Substitutions in an antibody Fv against a DUF4219 protein

An aspartate set among leucines on a helix, with a tryptophan a few residues along, marks this site on the DUF4219 domain-containing protein of Ophiobolus disseminans. Nothing was measured in a lab; every structure was predicted and every effect was judged by computation.

Target sequence, possibly one domain of the protein: MASSSALDDQVVSRASVILENQSDWKLWYSMKKQFATVKGVWEYCDPSTTKQPPTVDDEPLDTDSEGKWRKWEIKTNAQRSTLKAIGEVNLEIMRTVARSKLHLIADLLWRC

Starting antibody Fv: VH: DVQLQESGPGLVKPSQSLSLTCTVTGYSITDAINLNWIRQFPGNKLEWMGYIFFEGNTNYNPSLKSRISITRDTSKNQFFLQLNSVTTEDTATYYCAIITLDGLYWGQGTLVTVSA VL: DIVLTQSPTIMSVSPGEKVTLTCSASSSVNSYGFYWYQQKPGSSPKVWIYSASELESGVPARFSGSGSGTSYSLTISSMEAEDAASYFCLQRSSFPFTFGGGTKLELK

The two are predicted to dock like this:
């Protein structure tokens, strides 16, 4: 079975709308909202909110406990996974928008 | 083709509410991405006040969040600004603007003076 | 809030001279959401450059824009009288959307 990522790209590409004309705006937006929702990151992409993407915490000190290092590792991996998903949404948006139109949706690019 | 016109009282007393209408012709506001209000103070400093998104959600500048309301009436092709509890520091030229896939369109601006 | 700082506040330039206006951001800005506006007295601001480097339709080829992250510039290769105006930078990739304080470009 193809990876879910490869299969998702194939299905999305066939159904994707390239944002070039005003008549495509609402459908394109709906499809990108769904894509970000599936990735679990719509809350960072939603133009009606100001929620910021996570940042990666600094490494603990060498003298810190193993418990503190494990908590840091778990949190940092979750933050990196979220940032990766946000990046994937940004790439999907850039891939599906005509270059001359990107600036008109700049706040969506910023959100993701 | 596309024209935006701000209208409303040019003089407002302190502690009252400022209410403005943006009338859009040549473009349906239901087709716009978002509908914005921007103001320009004496001395030319510009401030984005907020927008109403095409789905109806709003996003406001935090400096104004407790005082600002942006609404629309799609049947009249108009959108509105209400700014409560104004002071003389709210004296500015107020612009409406829409962002669409066909471009960014600004109104001509209307001066609102807040004075006793 | 991302603070956009424009310098100088006023610049006087002789016809034919090269002009460079700068805009610096307090933190990184997505260049697709970075704009330059031109405003003449009595008129609303007009988009002049979008996506940091793309000229709006009708803008003379002597204008160019560049930059990324926290540092952006607008260049006029040879100053013309009609270029005298106030120029504002805008970012709209981070809420709230913010403008720079402007540079008034004058003909010497």
């Amino acid at each position: 079975m193809a990876s879910s990522s490869a299969l998702d790209d194939q299905v999305v590409s066939r159904a994707s709308v390239i944002l070039e004309n005003q008549s495509d705006w609402k459908l394109w937006y709906s499809m990108k909202k769904q894509f970000a929702t599936v990735k679990g990151v719509w809350e960072y992409c939603d133009p009606s909110t100001t929620k910021q993407p996570p940042t990666v915490d600094d490494e603990p000190l060498d003298t810190d406990s193993e418990g503190k290092w494990r908590k840091w590792e778990i949190k940092t991996n979750a933050q990196r996974s979220t940032l990766k998903a946000i990046g994937e949404v940004n790439l999907e948006i850039m891939r599906t928008v005509a270059r001359s139109k990107l600036h008109l949706i700049a706040d969506l690019l910023w959100r993701c | 083709d596309v024209q935006l016109q701000e209208s409303g009282p040019g003089l407002v007393k302190p502690s009252q509410s400022l209410s403005l209408t943006c009338t859009v012709t040549g473009y349906s506001i239901t087709d716009a991405i978002n509908l914005n209000w921007i103001r320009q103070f004496p001395g030319n400093k510009l401030e984005w006040m907020g927008y109403i998104f095409f789905e109806g959600n709003t996003n406001y500048n935090p400096s104004l969040k407790s005082r600002i309301s942006i609404t629309r009436d799609t049947s009249k092709n108009q959108f509105f600004l209400q700014l409560n509890s104004v002071t003389t520091e709210d004296t500015a030229t107020y612009y409406c603007a829409i962002i669409t896939l066909d471009g960014l369109y600004w109104g001509q601006g209307t001066l609102v003076t807040v004075s006793a | 809030d991302i603070v956009l700082t424009q310098s100088p506040t006023i610049m006087s330039v002789s016809p034919g001279e090269k002009v460079t206006l700068t805009c610096s951001a307090s933190s990184s800005v997505n260049s697709y959401g970075f704009y330059w506006y031109q405003q003449k007295p009595g008129s609303s601001p007009k988009v002049w450059i979008y996506s940091a480097s793309e000229l709006e339709s009708g803008v003379p080829a002597r204008f160019s824009g560049s930059g990324s992250g926290t540092s952006y510039s607008l260049t006029i290769s040879s100053m013309e009288a009609e270029d005298a105006a106030s120029y504002f930078c805008l970012q709209r990739s981070s809420f709230p959307f913010t403008f720079g304080g402007g540079t008034k470009l004058e003909l010497k």

Antibody residues are marked HC (heavy chain) or LC (light chain), and unmarked residues belong to the target. Numbering is sequential along each chain. At the start, the aspartate, Asp107, formed a salt bridge with LC Arg92. HC Leu101 in CDR-H3 lay against Leu19, Asn21, Gln22, Trp25 and Lys101, while CDR-H2 covered Tyr29 and the loop around Pro47. Each variant was built on the baseline, the best design so far, and compared with it.

HC Asn34Gly with HC Leu101Met ranked about level with the baseline. Methionine kept leucine's packing and its backbone hydrogen bonds to Gln22 and Lys101, as suits a similarly sized hydrophobic side chain. Glycine in CDR-H1 gave up only a faint contact with Asp107. Neither was retained.

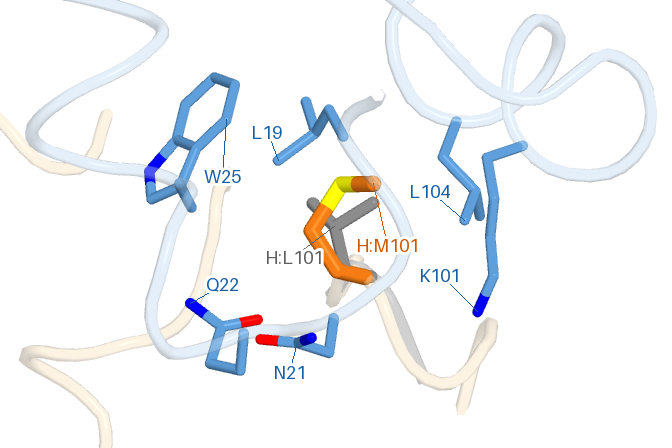
HC Leu101Met near Leu19, Gln22, Trp25 and Lys101, with the old side chain in gray, the new in orange and target residues in blue. Each close-up shows one of several predicted models, with close polar atoms joined by dashes; the text goes by what most predictions agree on, which may be fewer bonds.

HC Tyr51Phe with LC Ser94Ile was favored by the calculation. Losing the hydroxyl in CDR-H2 removed hydrogen bonds to Asp107 and the Pro47 backbone, but HC Asn57 gained bonds to Asp46 and Ser48. In CDR-L3, isoleucine packed against Trp110, where serine had made no lasting contact. These gains may have outweighed the loss, though neither substitution was tested alone. Both entered the baseline.

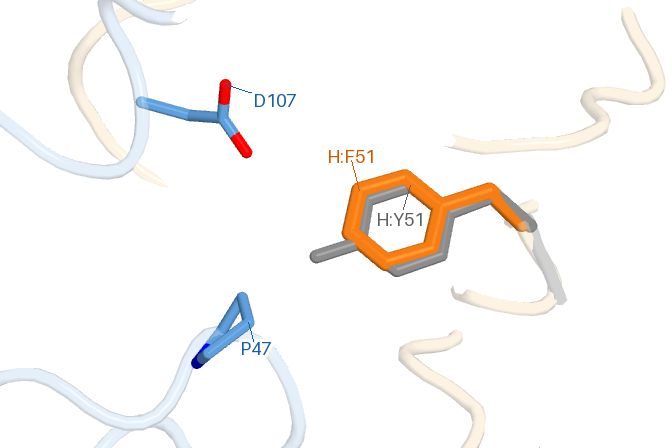
HC Tyr51Phe beside Pro47 and Asp107.

With HC Thr58Leu and LC Phe95Lys, predicted affinity hardly moved. In CDR-L3, lysine replaced a ring lying against Asp107 and Arg111, forming a salt bridge with Asp107 and a hydrogen bond to the Pro47 backbone. HC position 58 only grazed Ser48 either way. Hydrogen bonds lost from CDR-H2 may have offset the new charge pair, and the baseline stood.

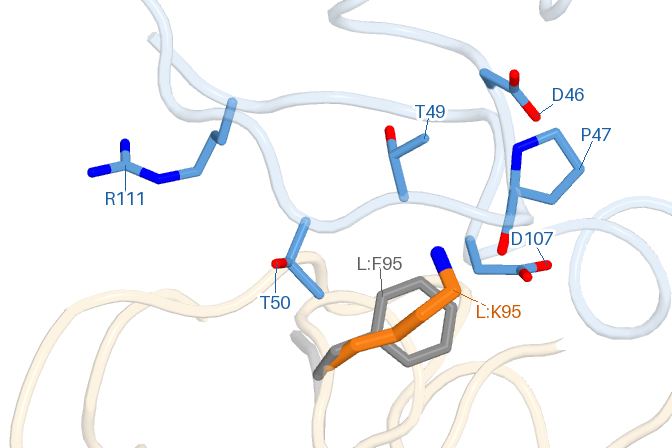
LC Phe95Lys among Pro47, Thr50, Asp107 and Arg111.

The variant carrying HC Leu101Arg and LC Phe95Tyr ranked lower. Arginine kept Trp25 and the backbone bond to Lys101 but lost Leu19, Asn21 and Gln22, and it brought a positive charge close to that lysine. CDR-H1 also loosened from Gln22. The tyrosine added a hydrogen bond to Asp107, so disruption around the arginine seemed the likelier cause. The pair was dropped.

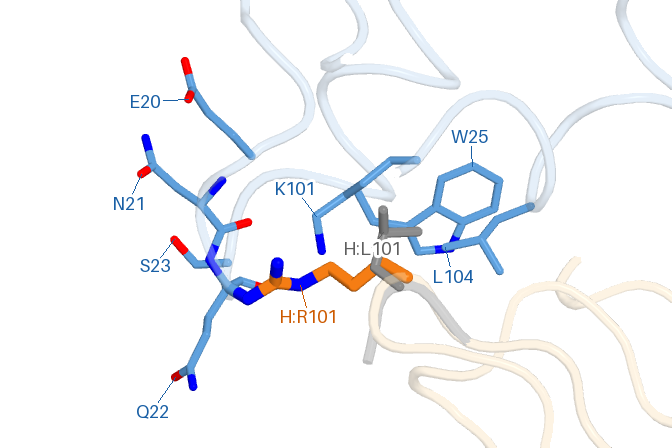
HC Leu101Arg near Asn21, Gln22, Trp25 and Lys101.

HC Phe54Tyr and LC Tyr35Leu together left the ranking essentially unchanged. The new CDR-H2 tyrosine still covered Trp25 and Tyr29 but no longer Lys26. Leucine in CDR-L1 could not replace the old tyrosine's hydrogen bonds to His103 and scarcely reached it. New packing on Pro47 may have compensated, but neither substitution was kept.

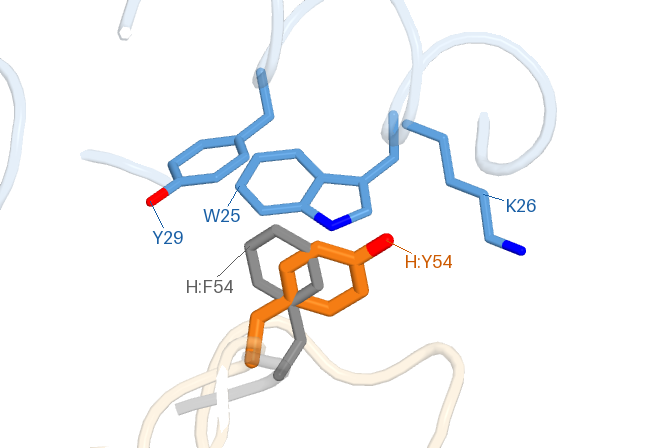
HC Phe54Tyr against Trp25, Lys26 and Tyr29.

The calculation was indifferent to HC Ile99Val with LC Ser51Thr. Valine in CDR-H3, one carbon smaller, still packed on target Leu104. Threonine in CDR-L2 stayed at the fringe of His103, as serine had. These conservative substitutions preserved the contacts, and the baseline remained.

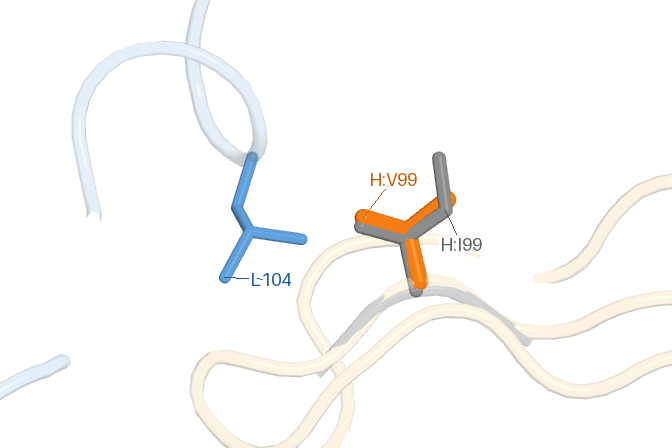
HC Ile99Val next to target Leu104.

Combining HC Phe51Ile with HC Leu104Arg gave about the same predicted affinity. Isoleucine lost the ring's light contact with Pro47 and Asp107, and arginine in CDR-H3 largely withdrew from target Leu104. A new salt bridge between HC Asp31 and Lys26 may have balanced these losses. The variant was set aside.

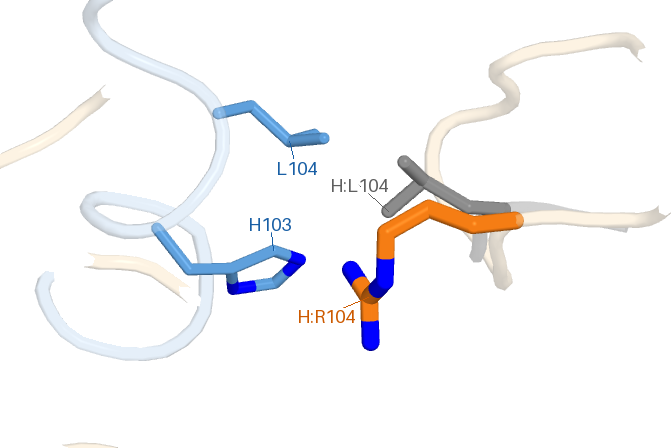
HC Leu104Arg near target His103 and Leu104.

HC Tyr27Leu, HC Phe53Met and LC Ile94Trp jointly ranked alongside the baseline. Leucine in CDR-H1 lost the tyrosine's hydrogen bond and packing with Gln22, and methionine in CDR-H2 held Tyr29 and Pro47 but not Trp25. The larger tryptophan reached Pro53 as well as Trp110. Contact seemed to be traded from one area to another, and nothing was carried forward.

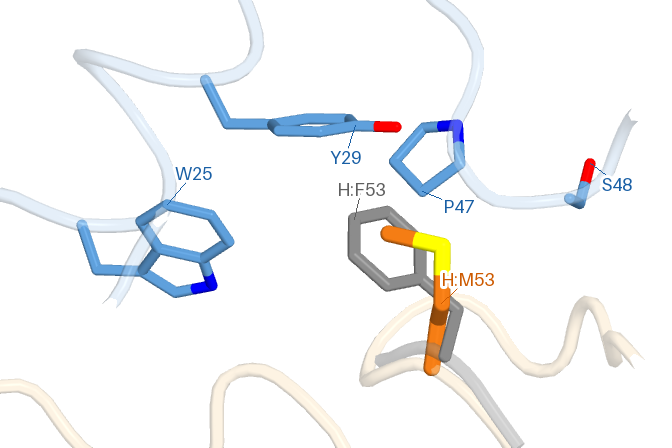
HC Phe53Met near Trp25, Tyr29, Pro47 and Ser48.

Predicted affinity held steady with HC Thr30Val and HC Phe53Leu. The CDR-H1 hydrogen bond to Lys26 survived, since it came from the backbone and needed no threonine hydroxyl. Leucine left Trp25 and Tyr29 and packed on Pro47 and Ser48, suggesting that the aromatic ring was not essential in this baseline. Neither was adopted.

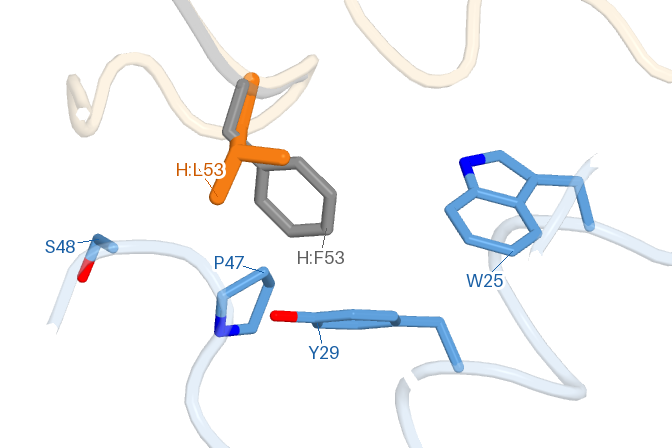
HC Phe53Leu with Trp25, Tyr29, Pro47 and Ser48.

HC Asn59Phe, HC Ile99Thr and LC Ser51Val were disfavored as a set. Phenylalanine in CDR-H2 exchanged a hydrogen bond to the Pro47 backbone for packing on Pro47, Ser48 and Trp110. Threonine still met target Leu104, but with a more polar side chain, and valine only brushed Leu102. Either the lost bond or the poorer hydrophobic match could have been responsible. The set was discarded.

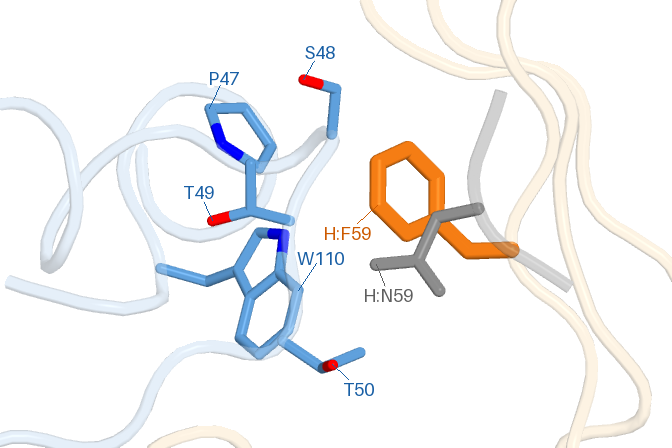
HC Asn59Phe beside Pro47, Ser48 and Trp110.

With HC Tyr27Arg, HC Asn34Phe and LC Phe97Trp, predicted affinity rose. Phenylalanine packed on Pro47 and Asp107, where asparagine had hardly reached the target. Tryptophan in CDR-L3 kept the packing on Asp107 and added a hydrogen bond, which its indole NH can donate and phenylalanine cannot. Arginine made less contact with Gln22 than tyrosine had, so the closer fit around Asp107 was the more plausible source of the gain. All three joined the baseline.

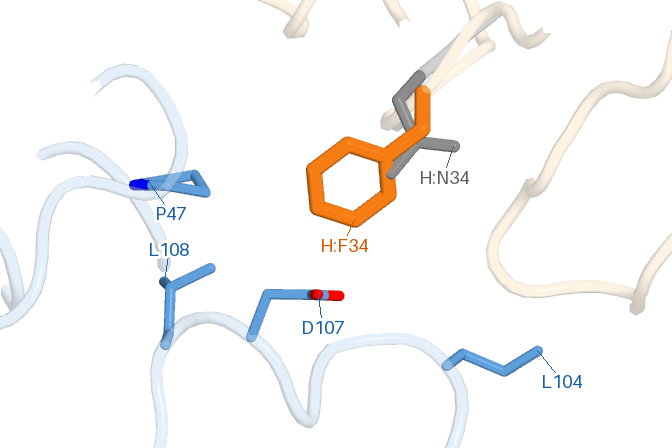
HC Asn34Phe near Pro47, Asp107 and target Leu104 and Leu108.

HC Asn59Ser with LC Asn30Gln ranked higher. Serine kept the hydrogen bond to the Pro47 backbone while giving up packing on Ser48, and glutamine in CDR-L1 lost a marginal contact with Trp110. Meanwhile, framework HC Trp48 came to pack on Trp110, and HC Phe51 on both Asp107 and Trp110. The smaller serine may have let these rings settle closer. This variant became the baseline.

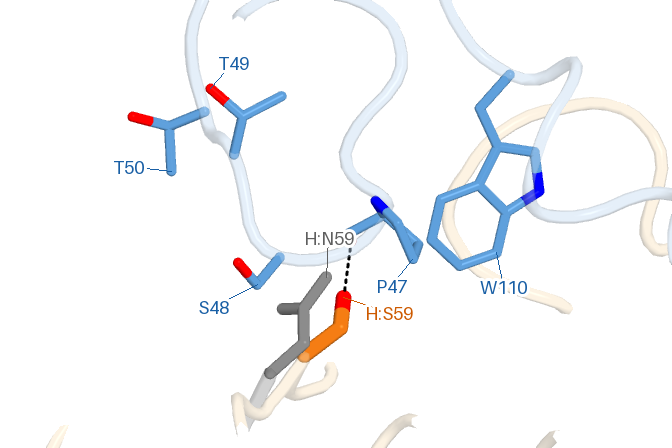
HC Asn59Ser beside Pro47, Ser48 and Trp110.

The combination of HC Thr58Gly, HC Asp102Tyr and LC Tyr50Lys ranked far lower. Lysine in the LC framework kept contact with His103 but lost the ring's packing on Ser100. The CDR-H3 tyrosine packed on Gln22, while HC Arg27 lost a hydrogen bond it had by then formed there. Glycine remained peripheral to Ser48, though it may have loosened CDR-H2. The contacts did not single out a cause, and all three were dropped.

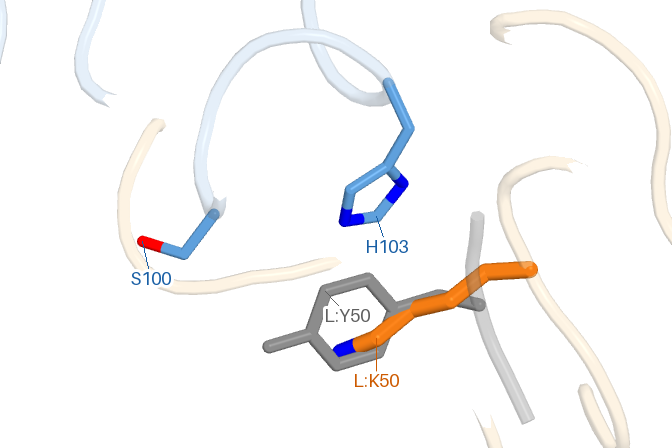
LC Tyr50Lys next to Ser100 and His103.

Predicted affinity fell sharply with HC Leu101Glu and HC Leu104Ile. Isoleucine preserved the packing on target Leu104. Glutamate, like arginine earlier, lost Leu19, Asn21 and Gln22, and CDR-H1 again loosened from Gln22. It formed no salt bridge with Lys101 despite its opposite charge. Since methionine had kept these contacts, the position appeared to need an uncharged, hydrophobic side chain. The baseline was kept.

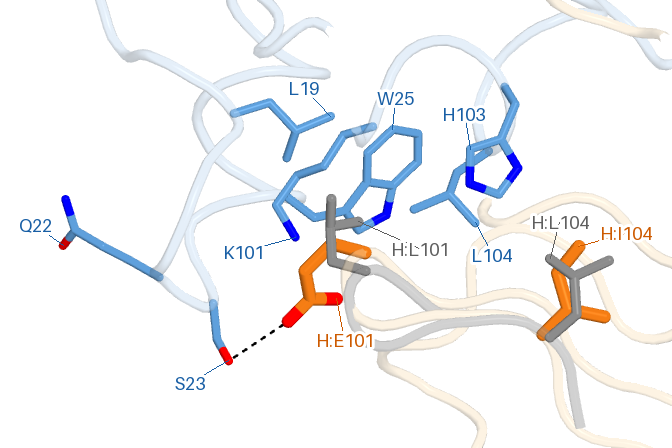
HC Leu101Glu and HC Leu104Ile near target Leu19, Gln22, Trp25, Lys101 and Leu104.

HC Phe53Ile, HC Gly103Tyr and LC Ile94Val were strongly disfavored by the calculation. Isoleucine kept Pro47 but lost Tyr29 and Leu108, while valine packed on Trp110. Tyrosine, like the glycine before it, scarcely met target Leu104. Methionine and leucine had been tolerated at HC position 53 in an earlier baseline, so ring loss alone was a doubtful explanation. Isoleucine's branching, or strain from replacing a CDR-H3 glycine, may have mattered. None was retained.

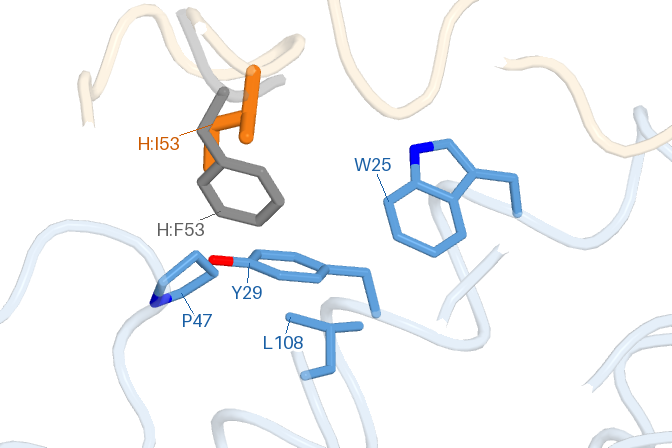
HC Phe53Ile near Trp25, Tyr29, Pro47 and Leu108.

HC Asp31Tyr, LC Tyr32Leu and LC Ser93Glu together ranked far below the baseline. The new CDR-H1 tyrosine preserved the Gln22 contacts, and glutamate in CDR-L3 only skimmed Arg111. Leucine in CDR-L1 kept Leu102 and Ala106 and gained His103, but lost Met94 and Leu109. HC Trp48 and HC Phe51 also left Trp110. Reduced hydrophobic cover was a plausible cause, and the variant was discarded.

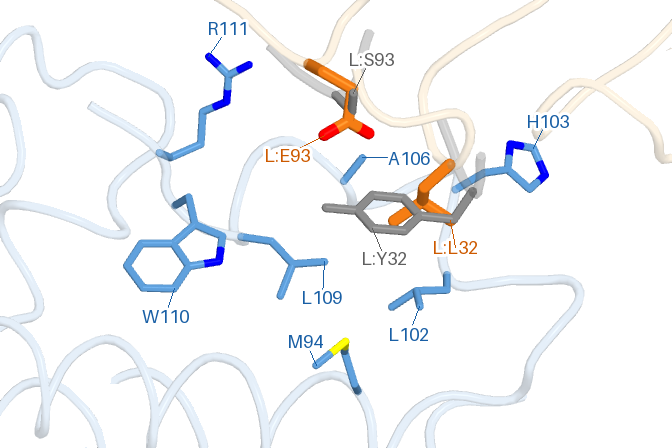
LC Tyr32Leu and LC Ser93Glu near Met94, Leu102, Ala106, Leu109, Trp110 and Arg111.

The best design overall carried HC Tyr27Arg, HC Asn34Phe, HC Tyr51Phe, HC Asn59Ser, LC Asn30Gln, LC Ser94Ile and LC Phe97Trp. It ranked far higher than the starting Fv, and its interface was predicted with confidence.

Final antibody Fv: VH: DVQLQESGPGLVKPSQSLSLTCTVTGRSITDAIFLNWIRQFPGNKLEWMGFIFFEGNTSYNPSLKSRISITRDTSKNQFFLQLNSVTTEDTATYYCAIITLDGLYWGQGTLVTVSA VL: DIVLTQSPTIMSVSPGEKVTLTCSASSSVQSYGFYWYQQKPGSSPKVWIYSASELESGVPARFSGSGSGTSYSLTISSMEAEDAASYFCLQRSIFPWTFGGGTKLELK

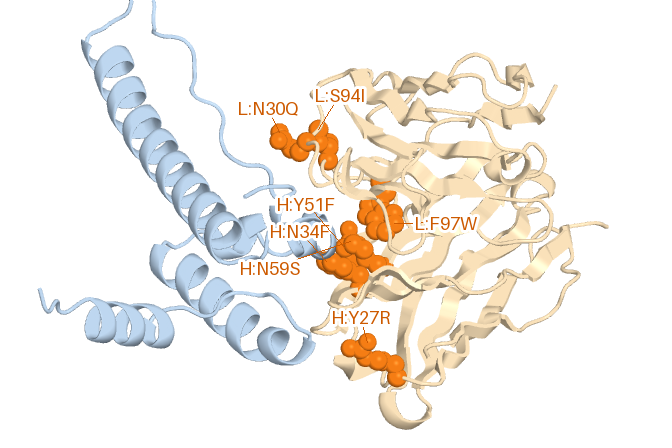
The whole final complex, with the target in pale blue, the antibody in pale orange and the side chains that differ from the start as orange spheres.

Because substitutions came in groups, the lessons for single positions are inferences. The predictions favor aromatic packing around Pro47, Asp107 and Trp110, supplied by HC Phe34, HC Trp48, HC Phe51 and LC Trp97, with Asp107 given polar partners in LC Arg92 and LC Trp97. They favor a small hydrogen-bonding residue at HC position 59, facing the Pro47 backbone, and leucine or methionine at HC position 101, against Leu19, Gln22 and Trp25. The best model also keeps tyrosines at LC positions 32 and 50, covering the Met94 and Leu109 patch and the surface around His103.

The calculations argue most consistently against charge of either sign at HC position 101. More tentatively, they disfavor a bulky ring at HC position 59, replacing the glycine at HC position 103, and giving up those two LC tyrosines.